# Exploring a nanobody interface with a sponge death domain protein

The target was a death domain-containing protein from Amphimedon queenslandica.

Target sequence: MESHLDSRPSLAELMREVCLTAEWHHIGVMLDLDPDKLNAIHHSTTSVSDKTSDMYKLWLDSKPQATRRQLVEVLESMDLNRKALDYKKYLKGKITSFA

Starting nanobody: QVQLQESGGGLVQAGGSLRLSCAASGSIISINSAGWYRQAPGKQRELVAAILRTGIAYYANSVKGRFTISRDNAANTVYLQMNSLKPEDTAVYYCNVKVRVSGFVTYNYWGQGTQVTVSS

Predicted structure:
Amino acid sequence: MESHLDSRPSLAELMREVCLTAEWHHIGVMLDLDPDKLNAIHHSTTSVSDKTSDMYKLWLDSKPQATRRQLVEVLESMDLNRKALDYKKYLKGKITSFA
Amino acid sequence: QVQLQESGGGLVQAGGSLRLSCAASGSIISINSAGWYRQAPGKQRELVAAILRTGIAYYANSVKGRFTISRDNAANTVYLQMNSLKPEDTAVYYCNVKVRVSGFVTYNYWGQGTQVTVSS
Repeated sequence: MESHLDSRPSLAELMREVCLTAEWHHIGVMLDLDPDKLNAIHHSTTSVSDKTSDMYKLWLDSKPQATRRQLVEVLESMDLNRKALDYKKYLKGKITSFA
Repeated sequence: QVQLQESGGGLVQAGGSLRLSCAASGSIISINSAGWYRQAPGKQRELVAAILRTGIAYYANSVKGRFTISRDNAANTVYLQMNSLKPEDTAVYYCNVKVRVSGFVTYNYWGQGTQVTVSS
């Protein structure tokens, strides 16, 4: 069960299961992403969805140790508890698909 | 169970400094993250600063450059250094600690609040 939390998410999973709006920049800061690269994403002319995707790509590309647990902890630290809960439920469903 | 004891609040003149402390005691498995919130009369409680177990921190825009959050993991204590205080910083400040009990279960604990009053 907990081993799924310590595994690396895919970009497709993140965009499907942890859809962000205004929170993407704060989350990027808490994931310890390069502030200059976050600023470049912020000032791009793309949609919030594209900025979220670019931030998640930056995370996955620059942090080889990226885990689902790190994102859950960041969401909870920001009191995004519904998003954290929904993601945790998704992850539990992957473990207990026969139930 | 986890109990939080807050200290360090009080009355201070604008431009002054205060340091808030929040000591956690009891059955603590892992402090995932901690933070400080504040609530002025008639307003919603707002996040002031948060800090992860790794030391990575976030600050509300209104306090960036003036406030510093830190933690001492050995003492299970979280601090908020508040410099260059302004009257608009007047509020009750609440410590919050998020404790992971298992990989999927995290509990929130709140302090009872400490008053910070900044006079002009």

Every structure and every effect on binding described here came from computation rather than experiment.

## The CDR loops

The first step combined R53V in the nanobody's CDR2 with S102P and F104W in CDR3 (numbering runs sequentially along each chain). Predicted binding was reduced. Arg53 had formed a salt bridge with target Glu73, Ser102 had grazed target Glu2, and Phe104 had rested on a target patch made of Leu5, Lys88, Leu91, Lys92 and Ile95. Valine cannot make a salt bridge and proline restricts the backbone, but the variant could not be placed reliably, so the cause stayed open.

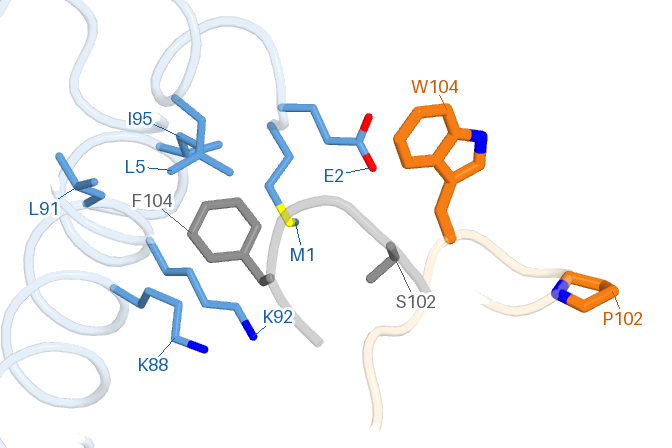
F104W and S102P, overlaid on the earlier pose near target Glu2, Leu5 and Leu91, with old side chains in gray, new ones in orange and target residues in blue. Here and below, any dashes link polar atoms that lie close in one sampled model; the description keeps to bonds found in a majority of the models.

With the starting design still the baseline, the next step made the swaps I56L, K98R and G103A. This variant was expected to be a weaker binder. In CDR2, Ile56 had lain against target Met30 and Asp32. In CDR3, Lys98 had touched target Glu76 and paired with Asp79, while Gly103 had a backbone hydrogen bond to target Glu2. Even conservative swaps alter shape and flexibility, though no dependable pose emerged to show which mattered.

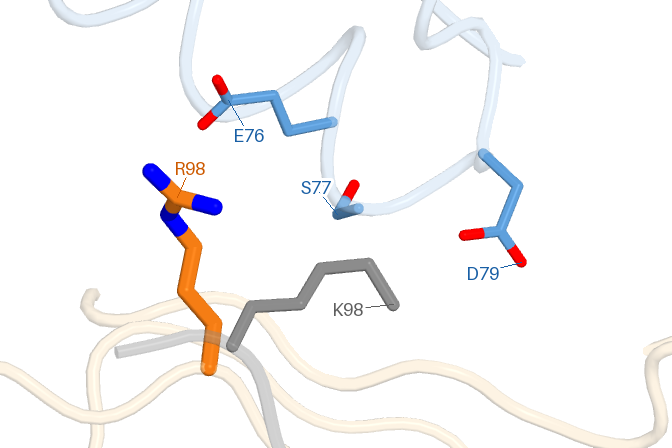
K98R, overlaid on the earlier pose beside target Glu76, Ser77 and Asp79.

Pairing S33D in CDR1 with Y58F in CDR2 brought a predicted loss. Ser33 had sat against target Ser77, and Tyr58 against target His26 and Met30. The new binding mode was uncertain, but aspartate would put a negative charge near target Glu73 and Glu76, a plausible source of repulsion.

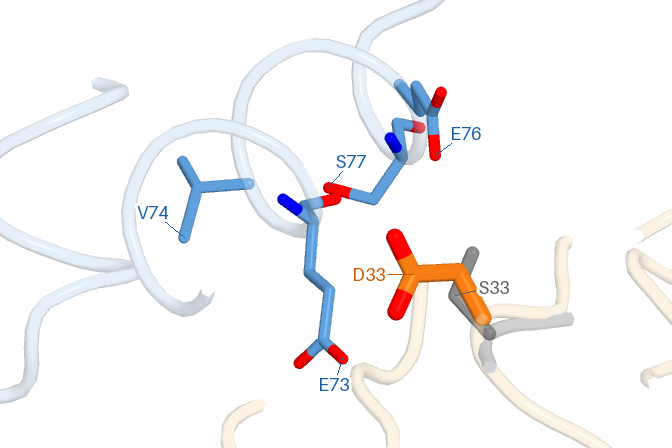
S33D, overlaid on the earlier pose near target Glu73, Glu76 and Ser77.

Y58F was then combined with S102Q, and predicted binding fell. Phenylalanine kept the ring that had met target His26 and Met30 but dropped its hydroxyl, while glutamine lengthened a side chain at the fringe of the site. Neither variant carrying Y58F could be positioned with confidence. That hinted at a role for the hydroxyl, although the swap was never tested alone.

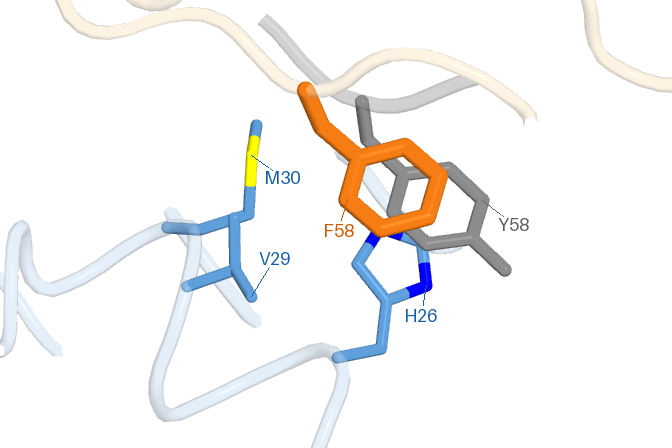
Y58F beside target His26, Val29 and Met30.

The step carrying L52F, Y58I and F104V also reduced predicted binding. Leu52 and Tyr58 had both leaned on target Met30, and Phe104 had covered the patch around target Leu91. All the replacements were hydrophobic, so a poorer match in shape seemed possible, with more bulk at 52 and less at 58 and 104. The modelled complex was too uncertain to confirm it.

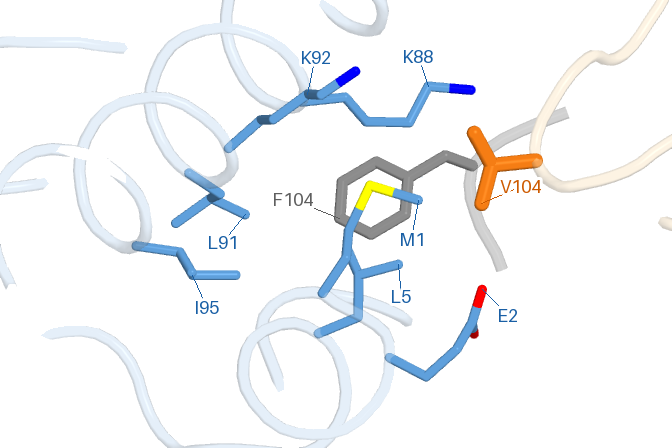
F104V among target Leu5, Lys88, Leu91, Lys92 and Ile95.

Next came I56N, G103D and F104W. Predicted binding improved, and all three entered the baseline. Asn56 stayed against target Asp32 and hydrogen-bonded to the backbone of Met30, which an isoleucine side chain cannot do. Where Gly103 had offered a backbone hydrogen bond to target Glu2, Asp103 made a salt bridge with target Arg69, hydrogen-bonded to Ser3 and touched Leu5. Trp104 met the same target residues as phenylalanine, using a larger ring system.

The new charge pair was an appealing explanation, but the credit belonged to the group. F104W had also appeared in the losing first step, so it did not guarantee a gain.

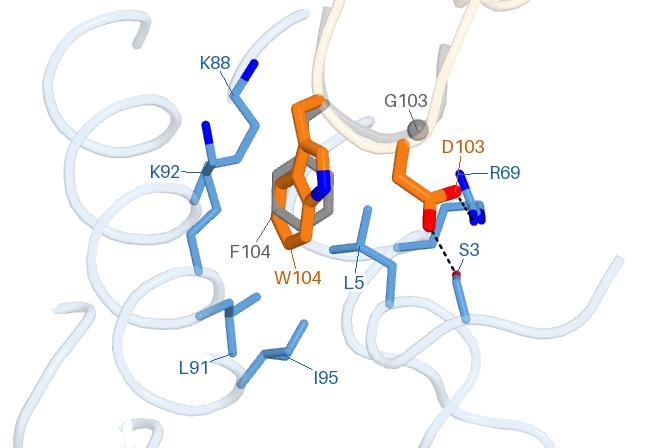
F104W and G103D with target Ser3, Leu5, Arg69 and Leu91.

## Along CDR3

S102T and N108P together gave a predicted gain and were carried forward. Neither position had a lasting contact with the target before or after. Elsewhere, the nanobody's framework residue Tyr37 gained a hydrogen bond to target Asp79, while its Asn56 lost the one to the backbone of target Met30. The contacts did not explain the result. Threonine and proline may have steadied the loop by limiting its motion.

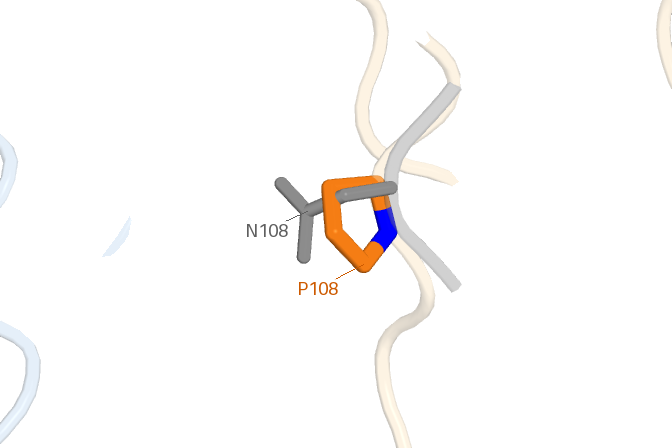
N108P, with no target residue near enough to be drawn.

Against this baseline, R100A with T106G produced a large predicted loss. Arg100 had rested against target Arg69 despite their like charges, and Thr106 had both touched and hydrogen-bonded to target Glu76. The swaps removed most of one side chain and all of the other, leaving no trustworthy pose. Any relief from charge repulsion was apparently outweighed.

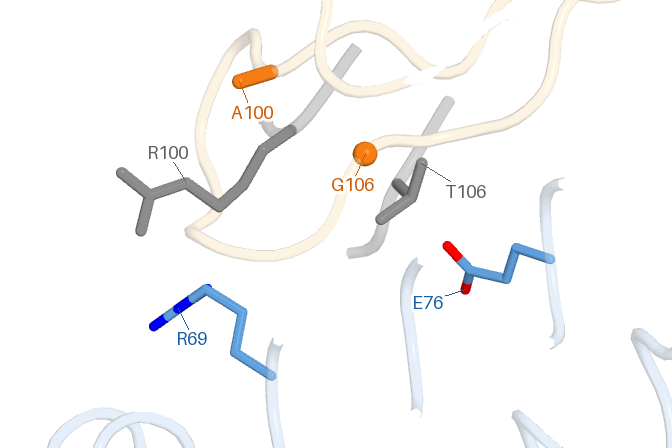
T106G and R100A near target Arg69 and Glu76.

A variant with A57T, K98R and D103G was expected to be a much weaker binder. Ala57 in CDR2 had only brushed target Val29 and Met30, Lys98 had contacted target Glu76, and Asp103 had paired with target Arg69. Returning to glycine removed the charge needed for that salt bridge, making it a reasonable suspect. However, K98R had featured in an earlier loss too, and this complex could not be modelled convincingly.

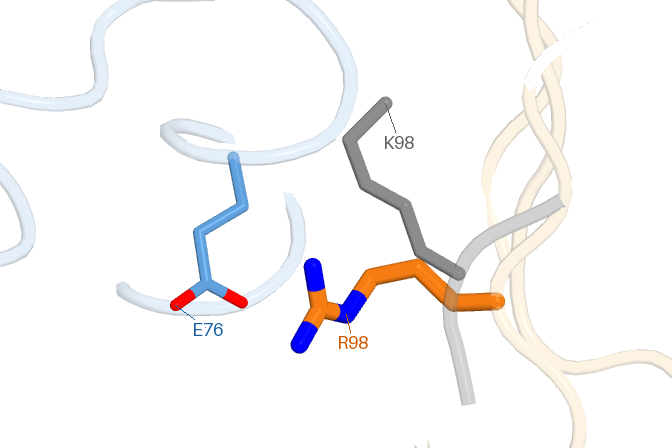
K98R, overlaid on the earlier pose next to target Glu76.

## CDR2 and the flanks of CDR3

The following step introduced L52R, N56F and R100Q, and predicted binding dropped sharply. Leu52 had offered a nonpolar surface to target Met30, Asn56 had hydrogen-bonded to target Asp32, and Arg100 had lain alongside target Arg69. The variant found no clear placement. A charge beside methionine and a nonpolar ring beside aspartate both looked like chemical mismatches, though their effects could not be separated from that of R100Q.

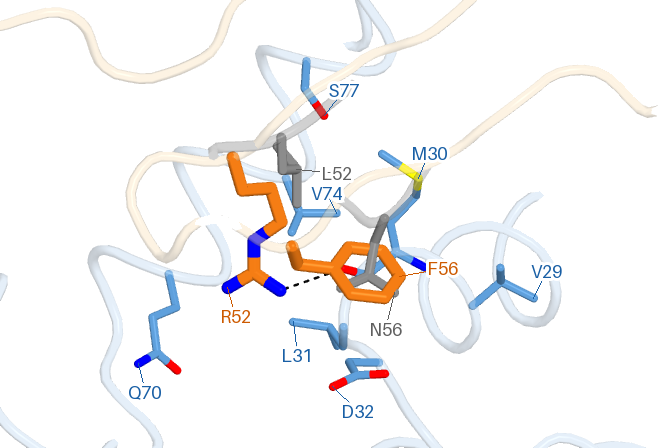
L52R and N56F near target Met30, Asp32 and Val74.

R100L, made alone, reduced predicted binding. Leucine removed the positive charge next to target Arg69 but scarcely reached that residue, and a restored hydrogen bond from binder Asn56 to the backbone of target Met30 did not compensate. The contact supplied by the long arginine side chain may have been worth more than the repulsion cost. Arginines can stack their flat ends together, so two in close proximity are not automatically a flaw.

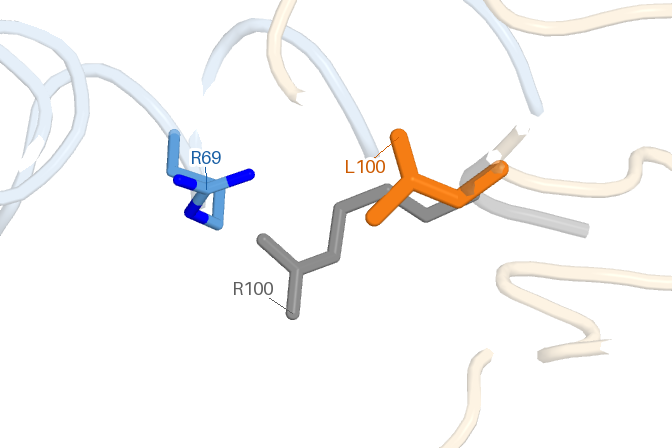
R100L beside target Arg69.

Combining S33T, N56K and A57L led to a large predicted loss. Thr33 kept the contact with target Ser77. Lys56 formed a salt bridge with target Asp32 but traded Met30 for Val29, and Leu57 made no consistent contact. Binder Arg53 gained a salt bridge with target Glu73, yet binder Leu47 and Tyr58 both came away from target Met78, and Tyr58 also left target His26. The added charge pairs seemed a poor exchange for that close packing.

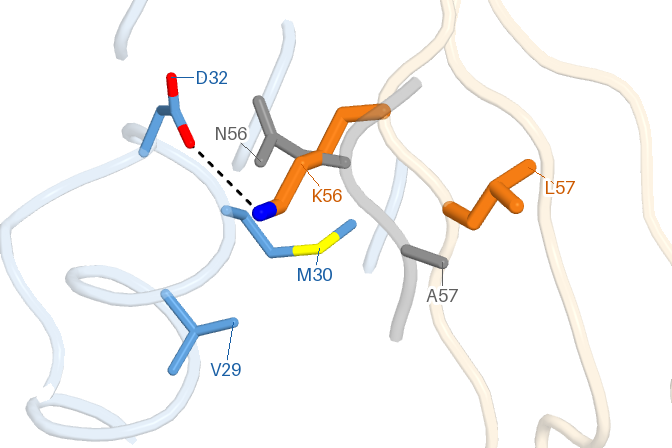
N56K and A57L with target Val29, Met30 and Asp32.

With L52I and T106S, predicted binding was greatly reduced. Ile52 still met target Met30 and also reached Val74, whereas Ser106 lost threonine's hydrogen bond and only skimmed target Glu76 and Lys88. Binder Tyr37 lost its hydrogen bond to target Asp79, and binder Asn56 slipped off target Met30, although the binder's Arg53 salt bridge returned. Threonine's methyl group may have helped aim its hydroxyl, but the altered branching at position 52 could equally have disturbed the fit.

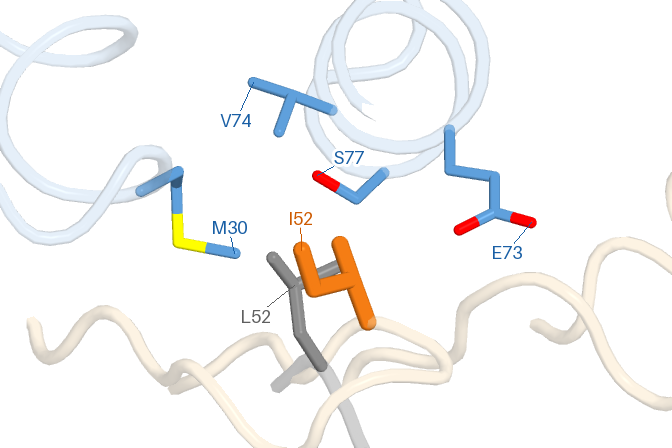
L52I among target Met30, Glu73, Val74 and Ser77.

## The aromatic contacts and the nanobody scaffold

The neighboring swaps A57P and Y58E were expected to make a far weaker binder. Pro57 had no stable target contact. Glu58 hydrogen-bonded to target His26 and still touched Met30, but lacked tyrosine's contact with Met78. In the binder framework, Leu47 also lost target Met78, and Tyr37 lost target Asp79. New salt bridges from binder Arg53 and Lys98, plus a backbone hydrogen bond from Asp103, did not rescue the design. The tyrosine ring may have helped seat the framework, though proline could also have distorted CDR2.

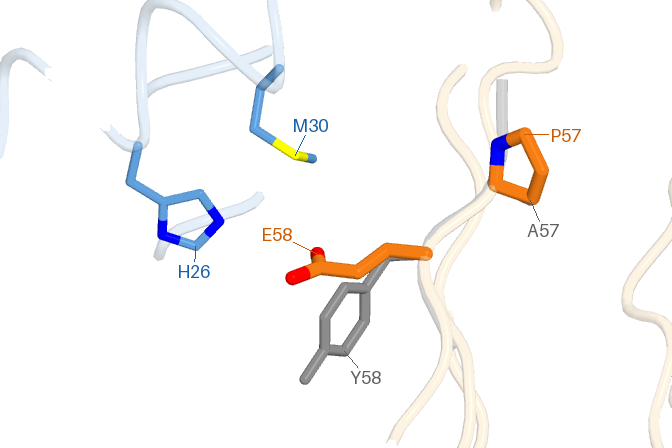
Y58E and A57P near target His26 and Met30, with the old binder overlaid on the new pose.

The single swap W104Y caused a large predicted loss. Tyr104 retained the contacts with target Leu5, Lys88 and Lys92, including a backbone hydrogen bond to Lys88, but no longer reached Leu91 or Ile95. Farther away, some contacts formed while others broke, including those from binder Leu47 and Tyr58 to target Met78. This isolated comparison suggested that the patch suited tryptophan's broad nonpolar face better than a smaller ring with a polar tip.

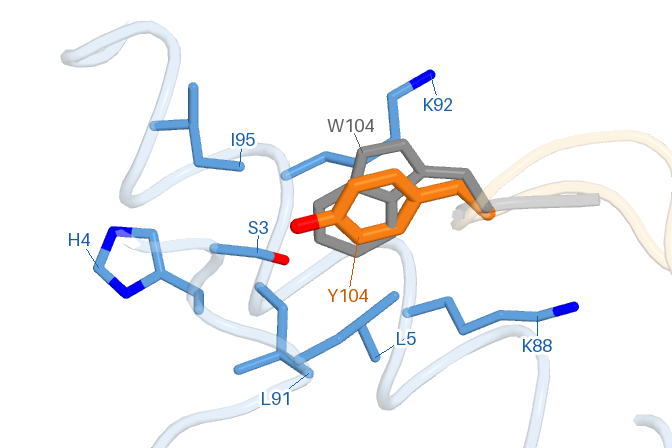
W104Y among target Leu5, Lys88, Leu91, Lys92 and Ile95.

A34M, alone in CDR1, improved predicted binding and joined the baseline. Neither alanine nor methionine made a persistent target contact, so the interface offered no direct explanation. This position usually points into an antibody domain's core, where a longer side chain might have supported the nearby binding loops.

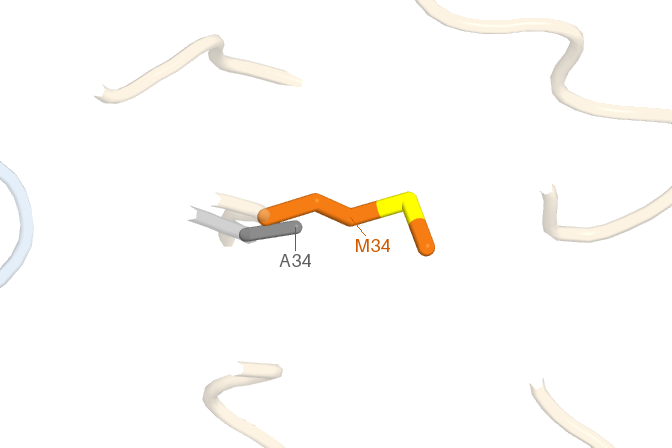
A34M, with no target residue close enough to appear.

Y58P, in CDR2, lowered predicted binding steeply and was not kept. Tyr58 had spanned target His26, Met30 and Met78, and the proline variant had no credible pose. Proline removes both the aromatic ring and a backbone hydrogen-bond donor, so lost packing and a disturbed local fold were both possible causes.

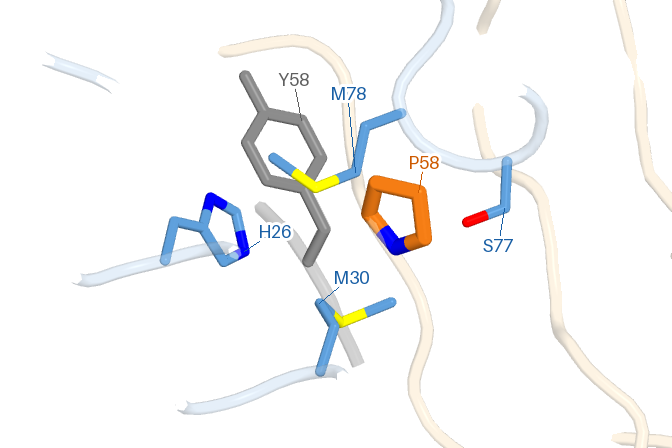
Y58P near target His26, Met30, Ser77 and Met78.

## The whole interface

The best design carried A34M, I56N, S102T, G103D, F104W and N108P. It was expected to be a much stronger binder than the starting nanobody, with moderate confidence in its modelled interface.

Final nanobody: QVQLQESGGGLVQAGGSLRLSCAASGSIISINSMGWYRQAPGKQRELVAAILRTGNAYYANSVKGRFTISRDNAANTVYLQMNSLKPEDTAVYYCNVKVRVTDWVTYPYWGQGTQVTVSS

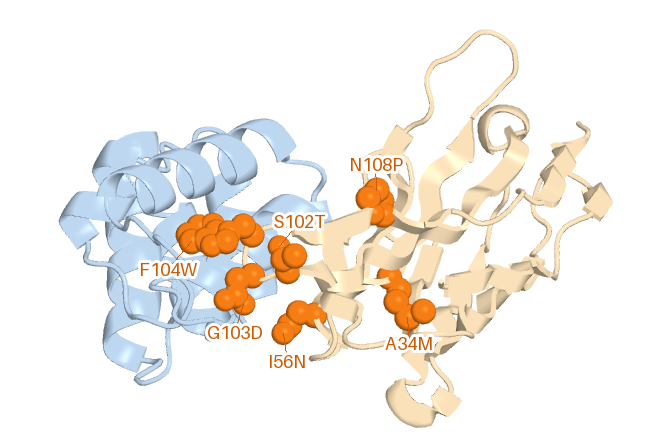
The final complex, with the target in pale blue, the binder in pale orange and side chains that differ from the start as orange spheres.

The predictions favored large aromatic side chains in two places: Trp104 on the target patch around Leu5 and Leu91, and Tyr58 across target His26, Met30 and Met78. The binder's nonpolar Leu47 and Leu52 added cover for those methionines. Around them, the favored design had matched polar partners, with Asp103 facing target Arg69, Asn56 facing target Asp32, Thr106 facing target Glu76 and Tyr37 facing target Asp79. The evidence for these was less direct, since they were changed only in combination or not at all.

The predictions also preferred arginine to leucine at binder position 100, and rewarded Met34 and the Thr102–Pro108 pair despite their lack of steady target contacts. They disfavored tyrosine in place of Trp104, proline at 58, and combinations that trimmed Thr106 or pulled the binder away from target Met78, even when extra salt bridges formed in return.